A binder for this site on an NYN domain-containing protein from the Terrabacteria group had to cover greasy side chains while accommodating the polar and charged groups among them. The target's helices presented V40, M43, M137, V141 and Y144 alongside S39, E134 and R140, with M67 on a strand and E69 in a loop. All complex structures and binding outcomes described here were computed, not measured.

Target sequence: MERLIVDGYNVIHAWPSLKKLLSTASLEAARDELIQRVSVLGMITGESVTVVFDAHHSTSRANSSEMVEGVQVTFTRKGHSADHAIERLAYDASKSRDIITVATSDRFQRDLVRGMGGAVISALELERRVIEAEQEMTRRVKKYQ

The starting design, a 66-residue minibinder: SREELAERLYEKYSEELSGMSSEELLEEFKKPVERVLERPGLSDEEIRVAIQGILKKFKRYIKKAQ

Predicted starting complex, target first:
């Protein structure tokens, strides 16, 4: 199985459109837009997409995860960073022989993921892939309408 | 079974799209649905949510193209 794991807040702060949405609307709006956009990418590429967010005010003792529009959305438990959750997800995927890609611009996380045999793409490369997938979706719909 | 759930959801959503799209576009809808059904570890509710998300996106893009 091909898996894409997205460092949610790293991407939100890297994409100009999401950073603007964060400042002009809300964090929730920025998260929702990220989820919506990567869901299109997953549909086109066939990758299983997980987005990981730090739970800033969580009192939960366990990570929470839910399916939102075909994207698995994980919020970390209190005291745990997105880095730790992403490392765990990448480790579990490597044990299952899944092909993993982590989308983050964090250099530290890049080295850890590559050490586990995973691929890493930057947040801006993720944005480029999302745009291409959205254009592909438009092309398919126009071609076959 | 998962297979029975898949068949029911596919039939339901194909009917919803059939008035809005060509047969070729319905085949494009089938591809991501089949991928969801092949993913291990998803509950029936997670499968339903994922397929509903696929349908929502196809409807949105079809409306934009009209």
């Amino acid at each position: 199985m091909e898996r894409l794991i997205v460092d949610g807040y790293n991407v939100i702060h890297a994409w100009p459109s999401l950073k603007k949405l964060l400042s002009t609307a809300s964090l929730e709006a920025a998260r929702d837009e990220l989820i919506q956009r990567v869901s299109v990418l997953g549909m086109i590429t066939g990758e299983s997409v997980t987005v990981v967010f730090d739970a800033h005010h969580s009192t939960s003792r366990a990570n929470s995860s839910e399916m939102v529009e075909g994207v698995q959305v994980t919020f970390t438990r209190k005291g745990h960073s997105a880095d730790h959750a992403i490392e765990r997800l990448a480790y579990d995927a490597s044990k299952s022989r899944d092909i993993i890609t982590v989308a983050t611009s964090d250099r530290f996380q890049r080295d850890l993921v590559r050490g586990m045999g995973g691929a890493v793409i930057s947040a801006l490369e993720l944005e480029r892939r999302v745009i291409e997938a959205e254009q592909e979706m438009t092309r398919r719909v126009k071609k076959y309408q | 079974s998962r297979e029975e759930l898949a068949e029911r959801l596919y039939e339901k959503y194909s009917e919803e799209l059939s008035g809005m799209s060509s047969e070729e576009l319905l085949e494009e809808f089938k591809k991501p649905v089949e991928r969801v059904l092949e993913r291990p570890g998803l509950s029936d509710e997670e499968i339903r949510v994922a397929i509903q998300g696929i349908l929502k996106k196809f409807k949105r893009y079809i409306k934009k193209a009209q």

Every mutation was made in the binder, on the running best of the time.

## Candidate 1: E28Q/R39M

The E28Q/R39M variant was predicted to bind far worse, and no reliable pose emerged. In helix 2, E28 had formed a salt bridge with target R140, while loop residue R39 had hydrogen-bonded to target S48. Glutamine lacks the charge and methionine the hydrogen-bond donors, so either loss could have mattered.

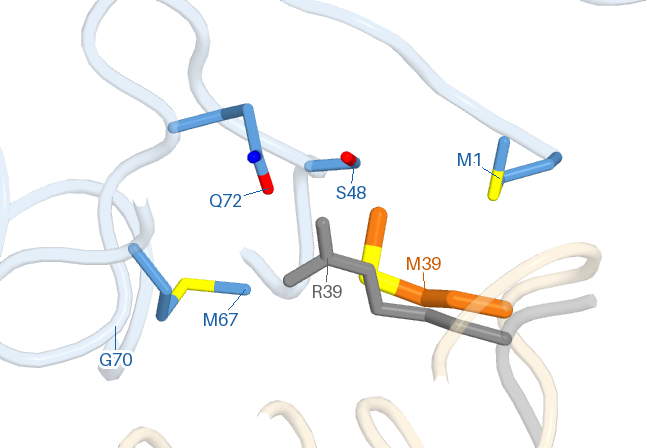
R39M overlaid on the earlier pose near target S48 and M67, with the old side chain gray, the new one orange and target residues blue. Here and below, any dashes link polar atoms that lie close in one sampled model; the discussion ignores those that don't recur across predictions.

## Candidate 2: S22V/L42Y/F58L

Computed against the running best, S22V/L42Y/F58L was strongly negative for binding, and its placement was uncertain. Valine could not replace the hydrogen bond from loop residue S22 to the target's Y144 backbone. L42, also in a loop, had rested on target M67, and F58, in helix 3, on target M43 and M137. The three effects were inseparable.

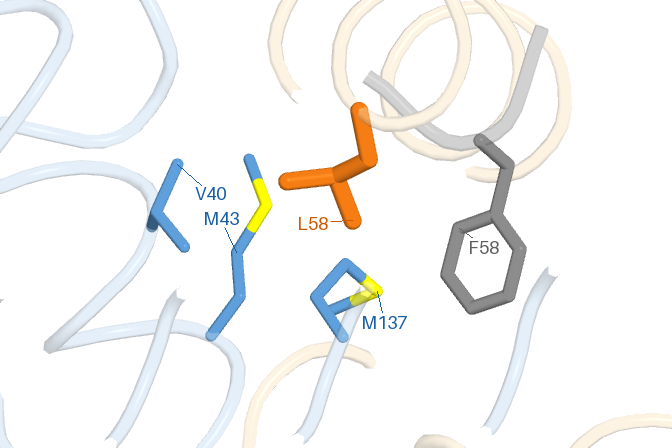
F58L beside target V40, M43 and M137.

## Candidate 3: E28D/R60H

The modelled interaction of E28D/R60H lost strength. The shorter aspartate hydrogen-bonded to target Y144 but gave up the R140 salt bridge, suggesting that reach mattered as well as charge. Position 60, in helix 3, lost only a faint contact with target Q36. Elsewhere, the binder's S22 hydrogen bond disappeared.

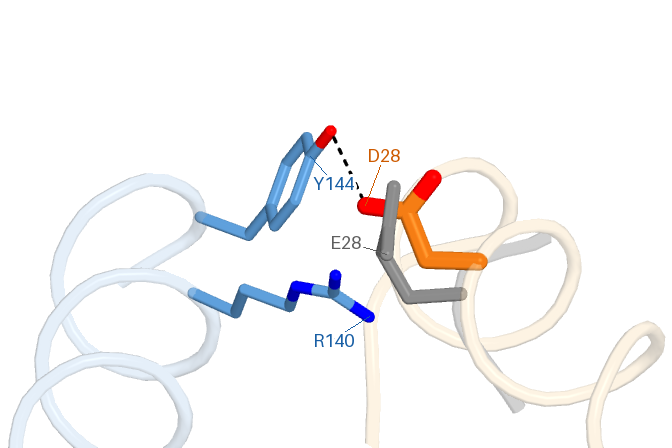
E28D beside target R140 and Y144.

## Candidate 4: K57A/Y61F

K57A/Y61F, both in helix 3, improved predicted binding and became the running best. Alanine retained contact with target M43 but surrendered lysine's hydrogen bond to S39 and salt bridge with E69. Whereas Y61 had lain against target M137 alone, F61 also reached V40 and E134. Removing the hydroxyl may have let the ring settle into this largely nonpolar patch, although neither mutation was tested alone.

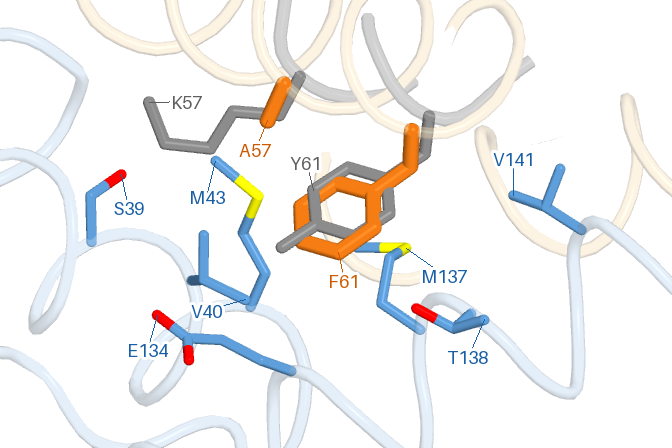
Y61F and K57A among target S39, V40, M43, E134 and M137.

## Candidate 5: E46G/A50G

With E46G/A50G, predicted binding deteriorated sharply. Position 46 lost most of its contact with target M67, as did binder V49, while position 50 remained peripheral. Two glycines probably also destabilized helix 3.

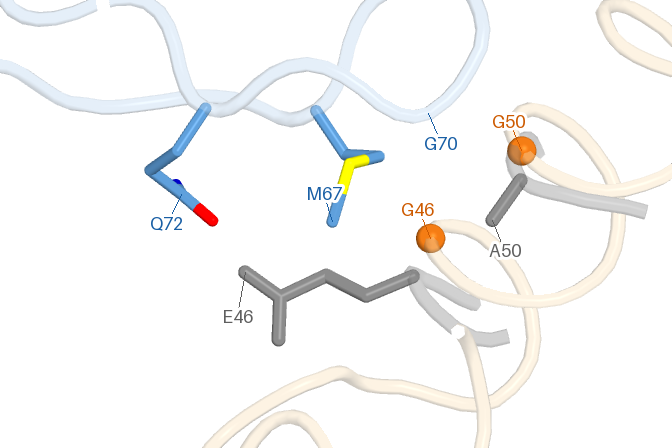
A50G and E46G near target M67, G70 and Q72.

## Candidate 6: E28K/F61Y

The computed outcome for E28K/F61Y was a large loss, with no dependable pose. Lysine put a positive charge where glutamate had paired with target R140, and tyrosine restored the hydroxyl near target V40 and M137. Since the starting design had docked with Y61, the hydroxyl alone seemed an incomplete explanation.

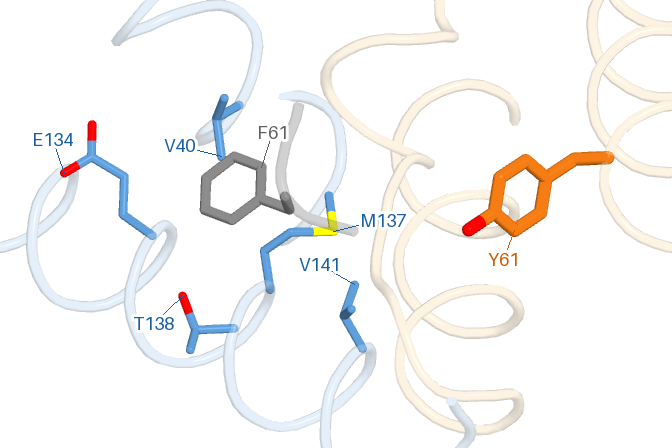
F61Y overlaid on the earlier pose near target V40, E134 and M137.

## Candidate 7: E24Q/G53A/A57N

The E24Q/G53A/A57N variant was predicted to bind better and was carried forward. Q24, in helix 2, lay against target Y144 as glutamate had. A53 added packing on target E69 and may have stiffened helix 3. N57 recovered a hydrogen bond to target S39 while still touching M43, and binder F58 regained its M43 contact, lost in candidate 4. The credit could not be apportioned.

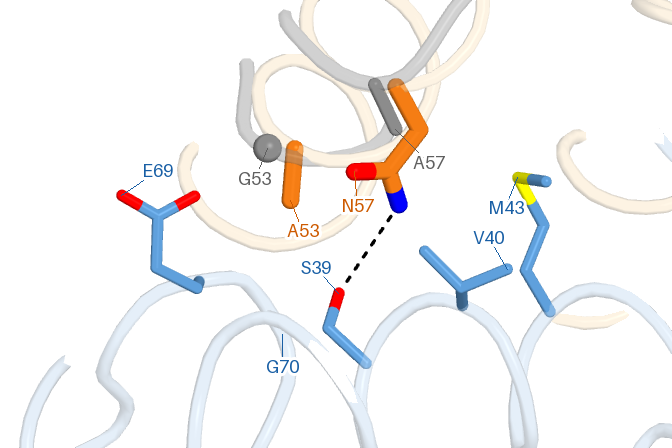
A57N and G53A near target S39, M43 and E69.

## Candidate 8: E46R/F58I

Relative to the new running best, E46R/F58I was computed to be negative for binding. Arginine rested on target M67 as glutamate had, but I58 kept only target M43 and lost M137. The smaller, branched side chain apparently could not span both methionines.

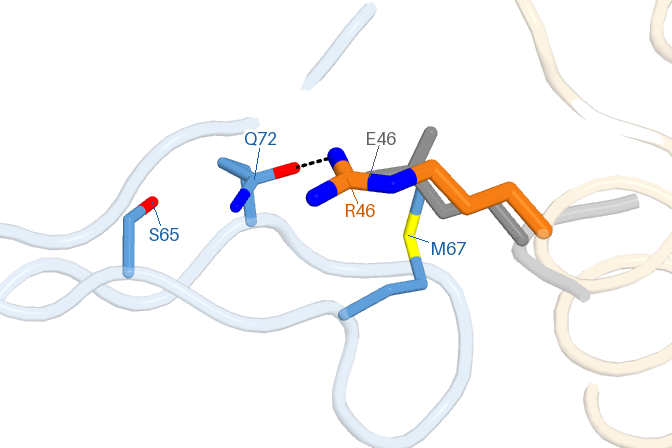
E46R beside target S65, M67 and Q72.

## Candidate 9: S22G/F58L

The predicted interaction of S22G/F58L weakened. Glycine forfeited the hydrogen bond to the target's Y144 backbone, and L58 left both methionines, merely grazing target V141. Binder F29 took up contact with target M43 and M137, evidently without compensating fully.

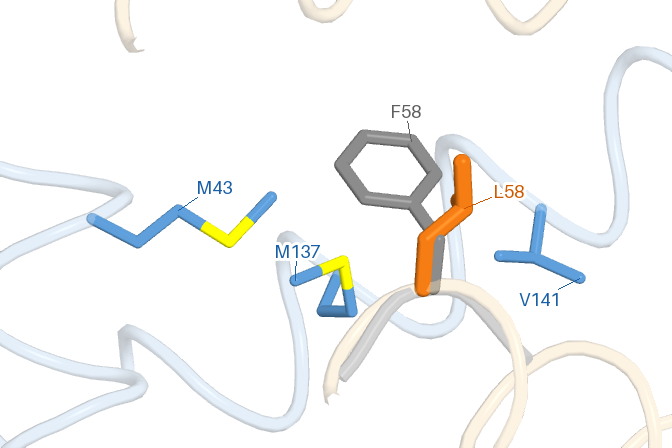
F58L near target M43, M137 and V141.

## Candidate 10: F58L/F61L

F58L/F61L worsened modelled binding severely. L58 again lost both methionines, and L61 kept target M137 but not V40 or E134. The loss exceeded that of candidate 9, consistent with the two rings covering more of this patch than leucines could.

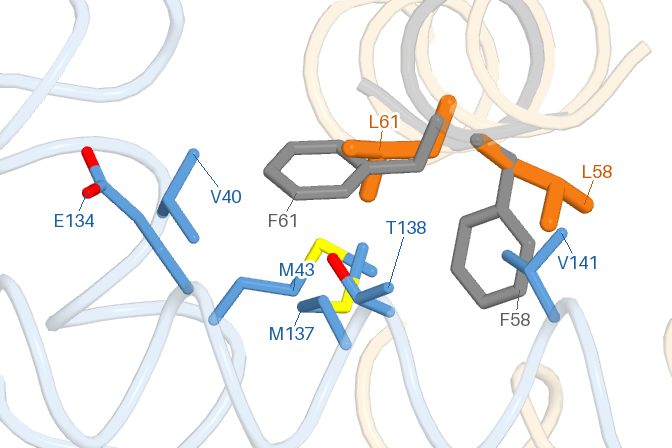
F61L and F58L near target V40, M43, E134 and M137.

## Candidate 11: P40I/F61Y

For P40I/F61Y, predicted binding fell steeply and the pose was unresolved. P40 had only brushed target M1, but its rigidity may have shaped the binder's loop. Tyrosine at 61 again accompanied a large loss, and again with a second mutation confounding it.

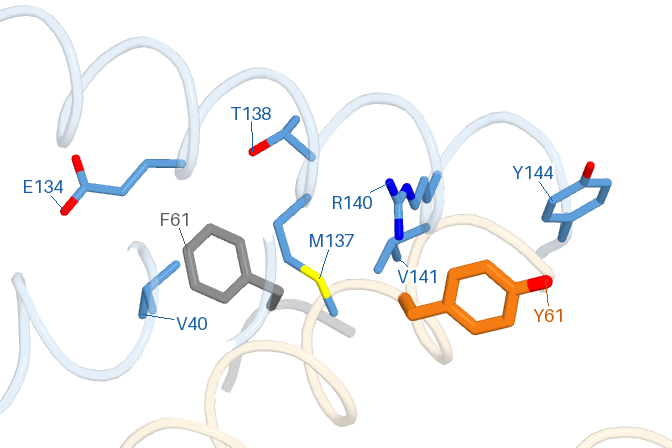
F61Y overlaid on the earlier pose among target V40, E134, M137 and V141.

## Candidate 12: P32V/F61G

The modelled result for P32V/F61G was a heavy loss. In helix 2, valine preserved proline's contact with target M43. Glycine, however, abandoned target V40, E134 and M137, making the missing ring the likelier cause. New contacts from binder A65 to target V141 and K142 did not offset it.

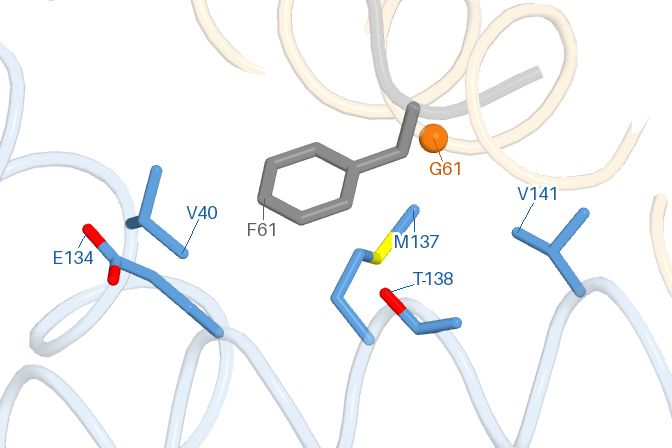
F61G near target V40, E134 and M137.

## Candidate 13: E28R/R35V

The E28R/R35V variant was expected to bind worse, and it adopted a different pose. R28, now like-charged with target R140, made no lasting contact. R35, in helix 2, had hydrogen-bonded to the target's M43 backbone; valine could not, and lay against target Y144 instead. These polar links may have helped orient the binder.

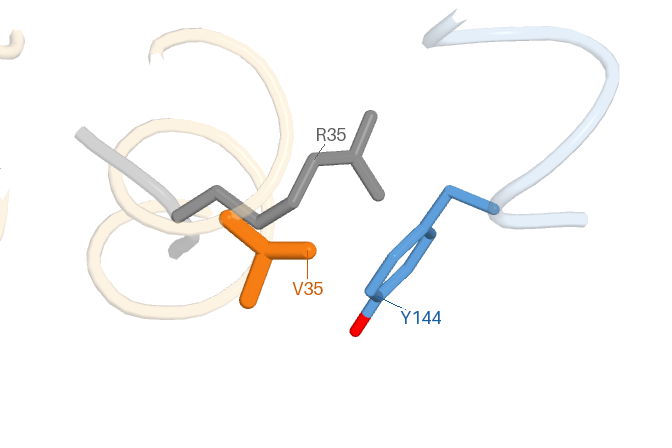
R35V near target Y144, with the old binder overlaid on the new pose.

## Candidate 14: Q24E/F58Y

Q24E/F58Y was computed to be strongly unfavorable, yielding no convincing pose. Glutamate at 24 had been tolerated beside target Y144 in earlier designs. Suspicion therefore fell on Y58, whose hydroxyl might have been costly to bury against target M43 and M137.

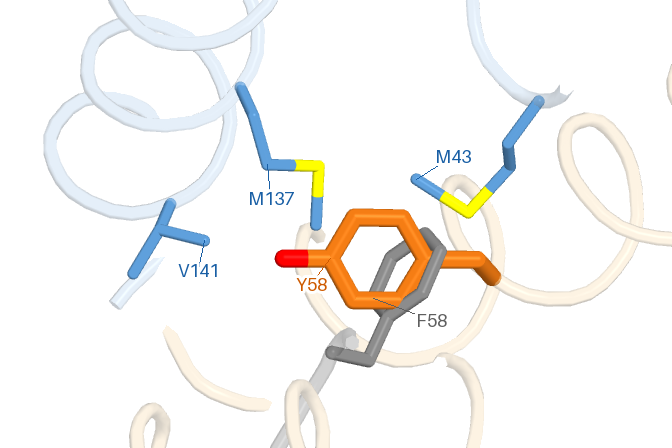
F58Y overlaid on the earlier pose near target M43, M137 and V141.

## Candidate 15: L42F/A50P/R60V

The predicted interaction of L42F/A50P/R60V lost much of its strength, and no pose could be trusted. L42 and A50 had only skimmed target M67, while R60 had leaned on target Q36. Proline, lacking a backbone hydrogen-bond donor, plausibly disrupted helix 3.

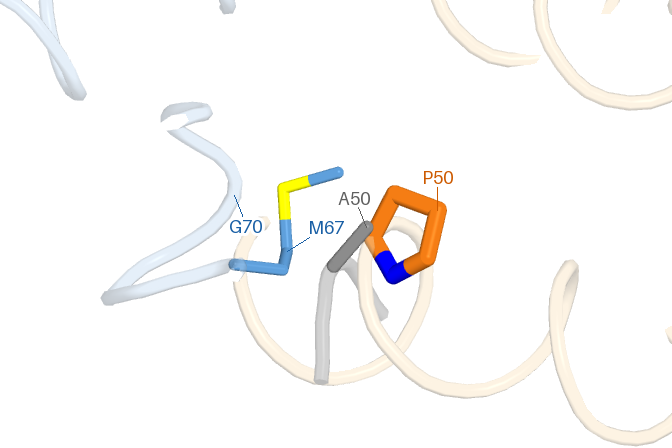
A50P near target M67 and G70.

## Candidate 16: S22D/E28Y/F58H

S22D/E28Y/F58H greatly worsened predicted binding and shifted the pose. D22 lost the hydrogen bond to target Y144, Y28 touched target R140 without a salt bridge, and the more polar H58 scarcely reached target M137. Binder L25 also came away from target V141 and Y144.

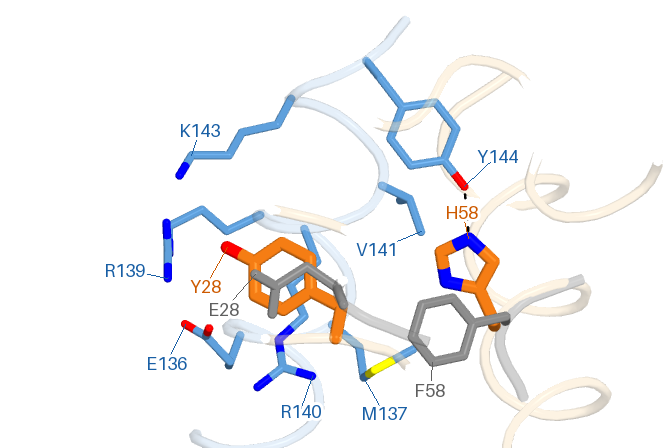
E28Y and F58H near target M137, R140 and Y144.

## Candidate 17: A50S/Q52H

With A50S/Q52H, computed binding improved, and this candidate became the running best. Both positions lay in helix 3. Serine, like alanine, only grazed target M67 and G70, and neither residue at 52 made a stable target contact. The contacts did not explain the gain.

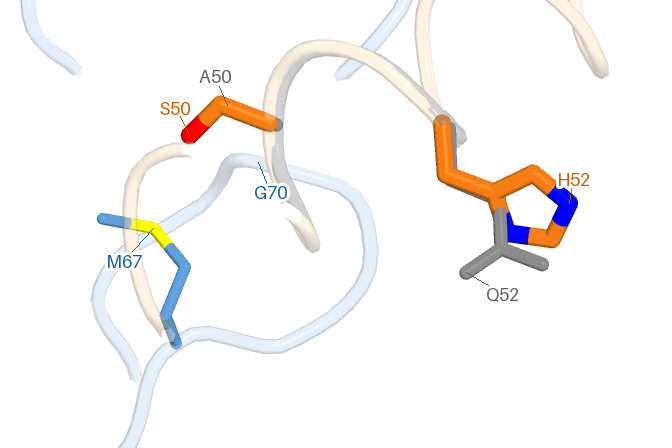
A50S and Q52H near target M67 and G70.

## Candidate 18: E34R/S50T/A65N

The predicted outcome for E34R/S50T/A65N was essentially unchanged, so the running best stood. Position 34, in helix 2, stayed off the interface. T50 packed against target G70, and N65, at the end of helix 3, touched target K142 and formed a backbone hydrogen bond with Q145. These peripheral additions brought no net benefit.

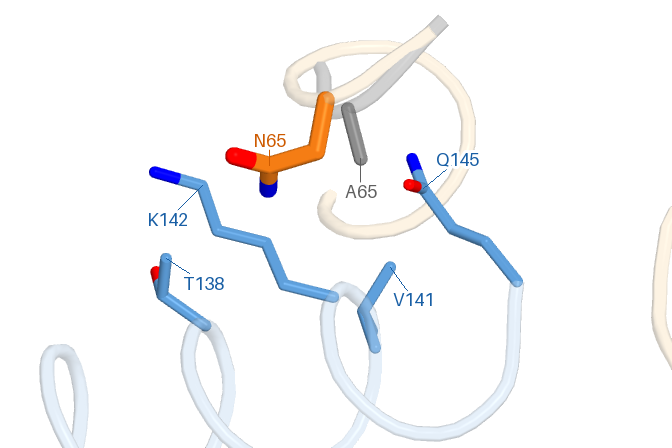
A65N near target V141, K142 and Q145.

## The resulting design and its site

The best design overall was candidate 17, carrying E24Q/A50S/Q52H/G53A/K57N/Y61F relative to the start. It was predicted to bind far better than the starting design, with a confidently modelled interface.

Final sequence: SREELAERLYEKYSEELSGMSSEQLLEEFKKPVERVLERPGLSDEEIRVSIHAILKNFKRFIKKAQ

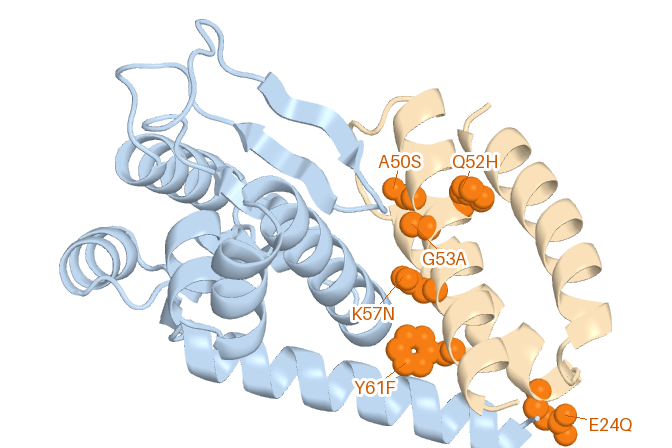
The final complex, with the target pale blue, the binder pale orange and side chains differing from the start as orange spheres.

Because mutations always came in groups, preferences at single positions remained inferences. The predictions favored phenylalanines at binder positions 58 and 61 over target V40, M43 and M137, flanked by nonpolar L25, I54 and I62. Around this core, they favored glutamate at 28 for target R140, serine at 22 and arginine at 35 for the target backbone, and arginine at 39 for target S48. Small residues at 50 and 53 and asparagine at 57, facing target S39, also suited the site. The predictions argued against smaller or more polar replacements for either phenylalanine, against shortening, neutralizing or reversing the acid at 28, and against introducing glycine or proline into helix 3.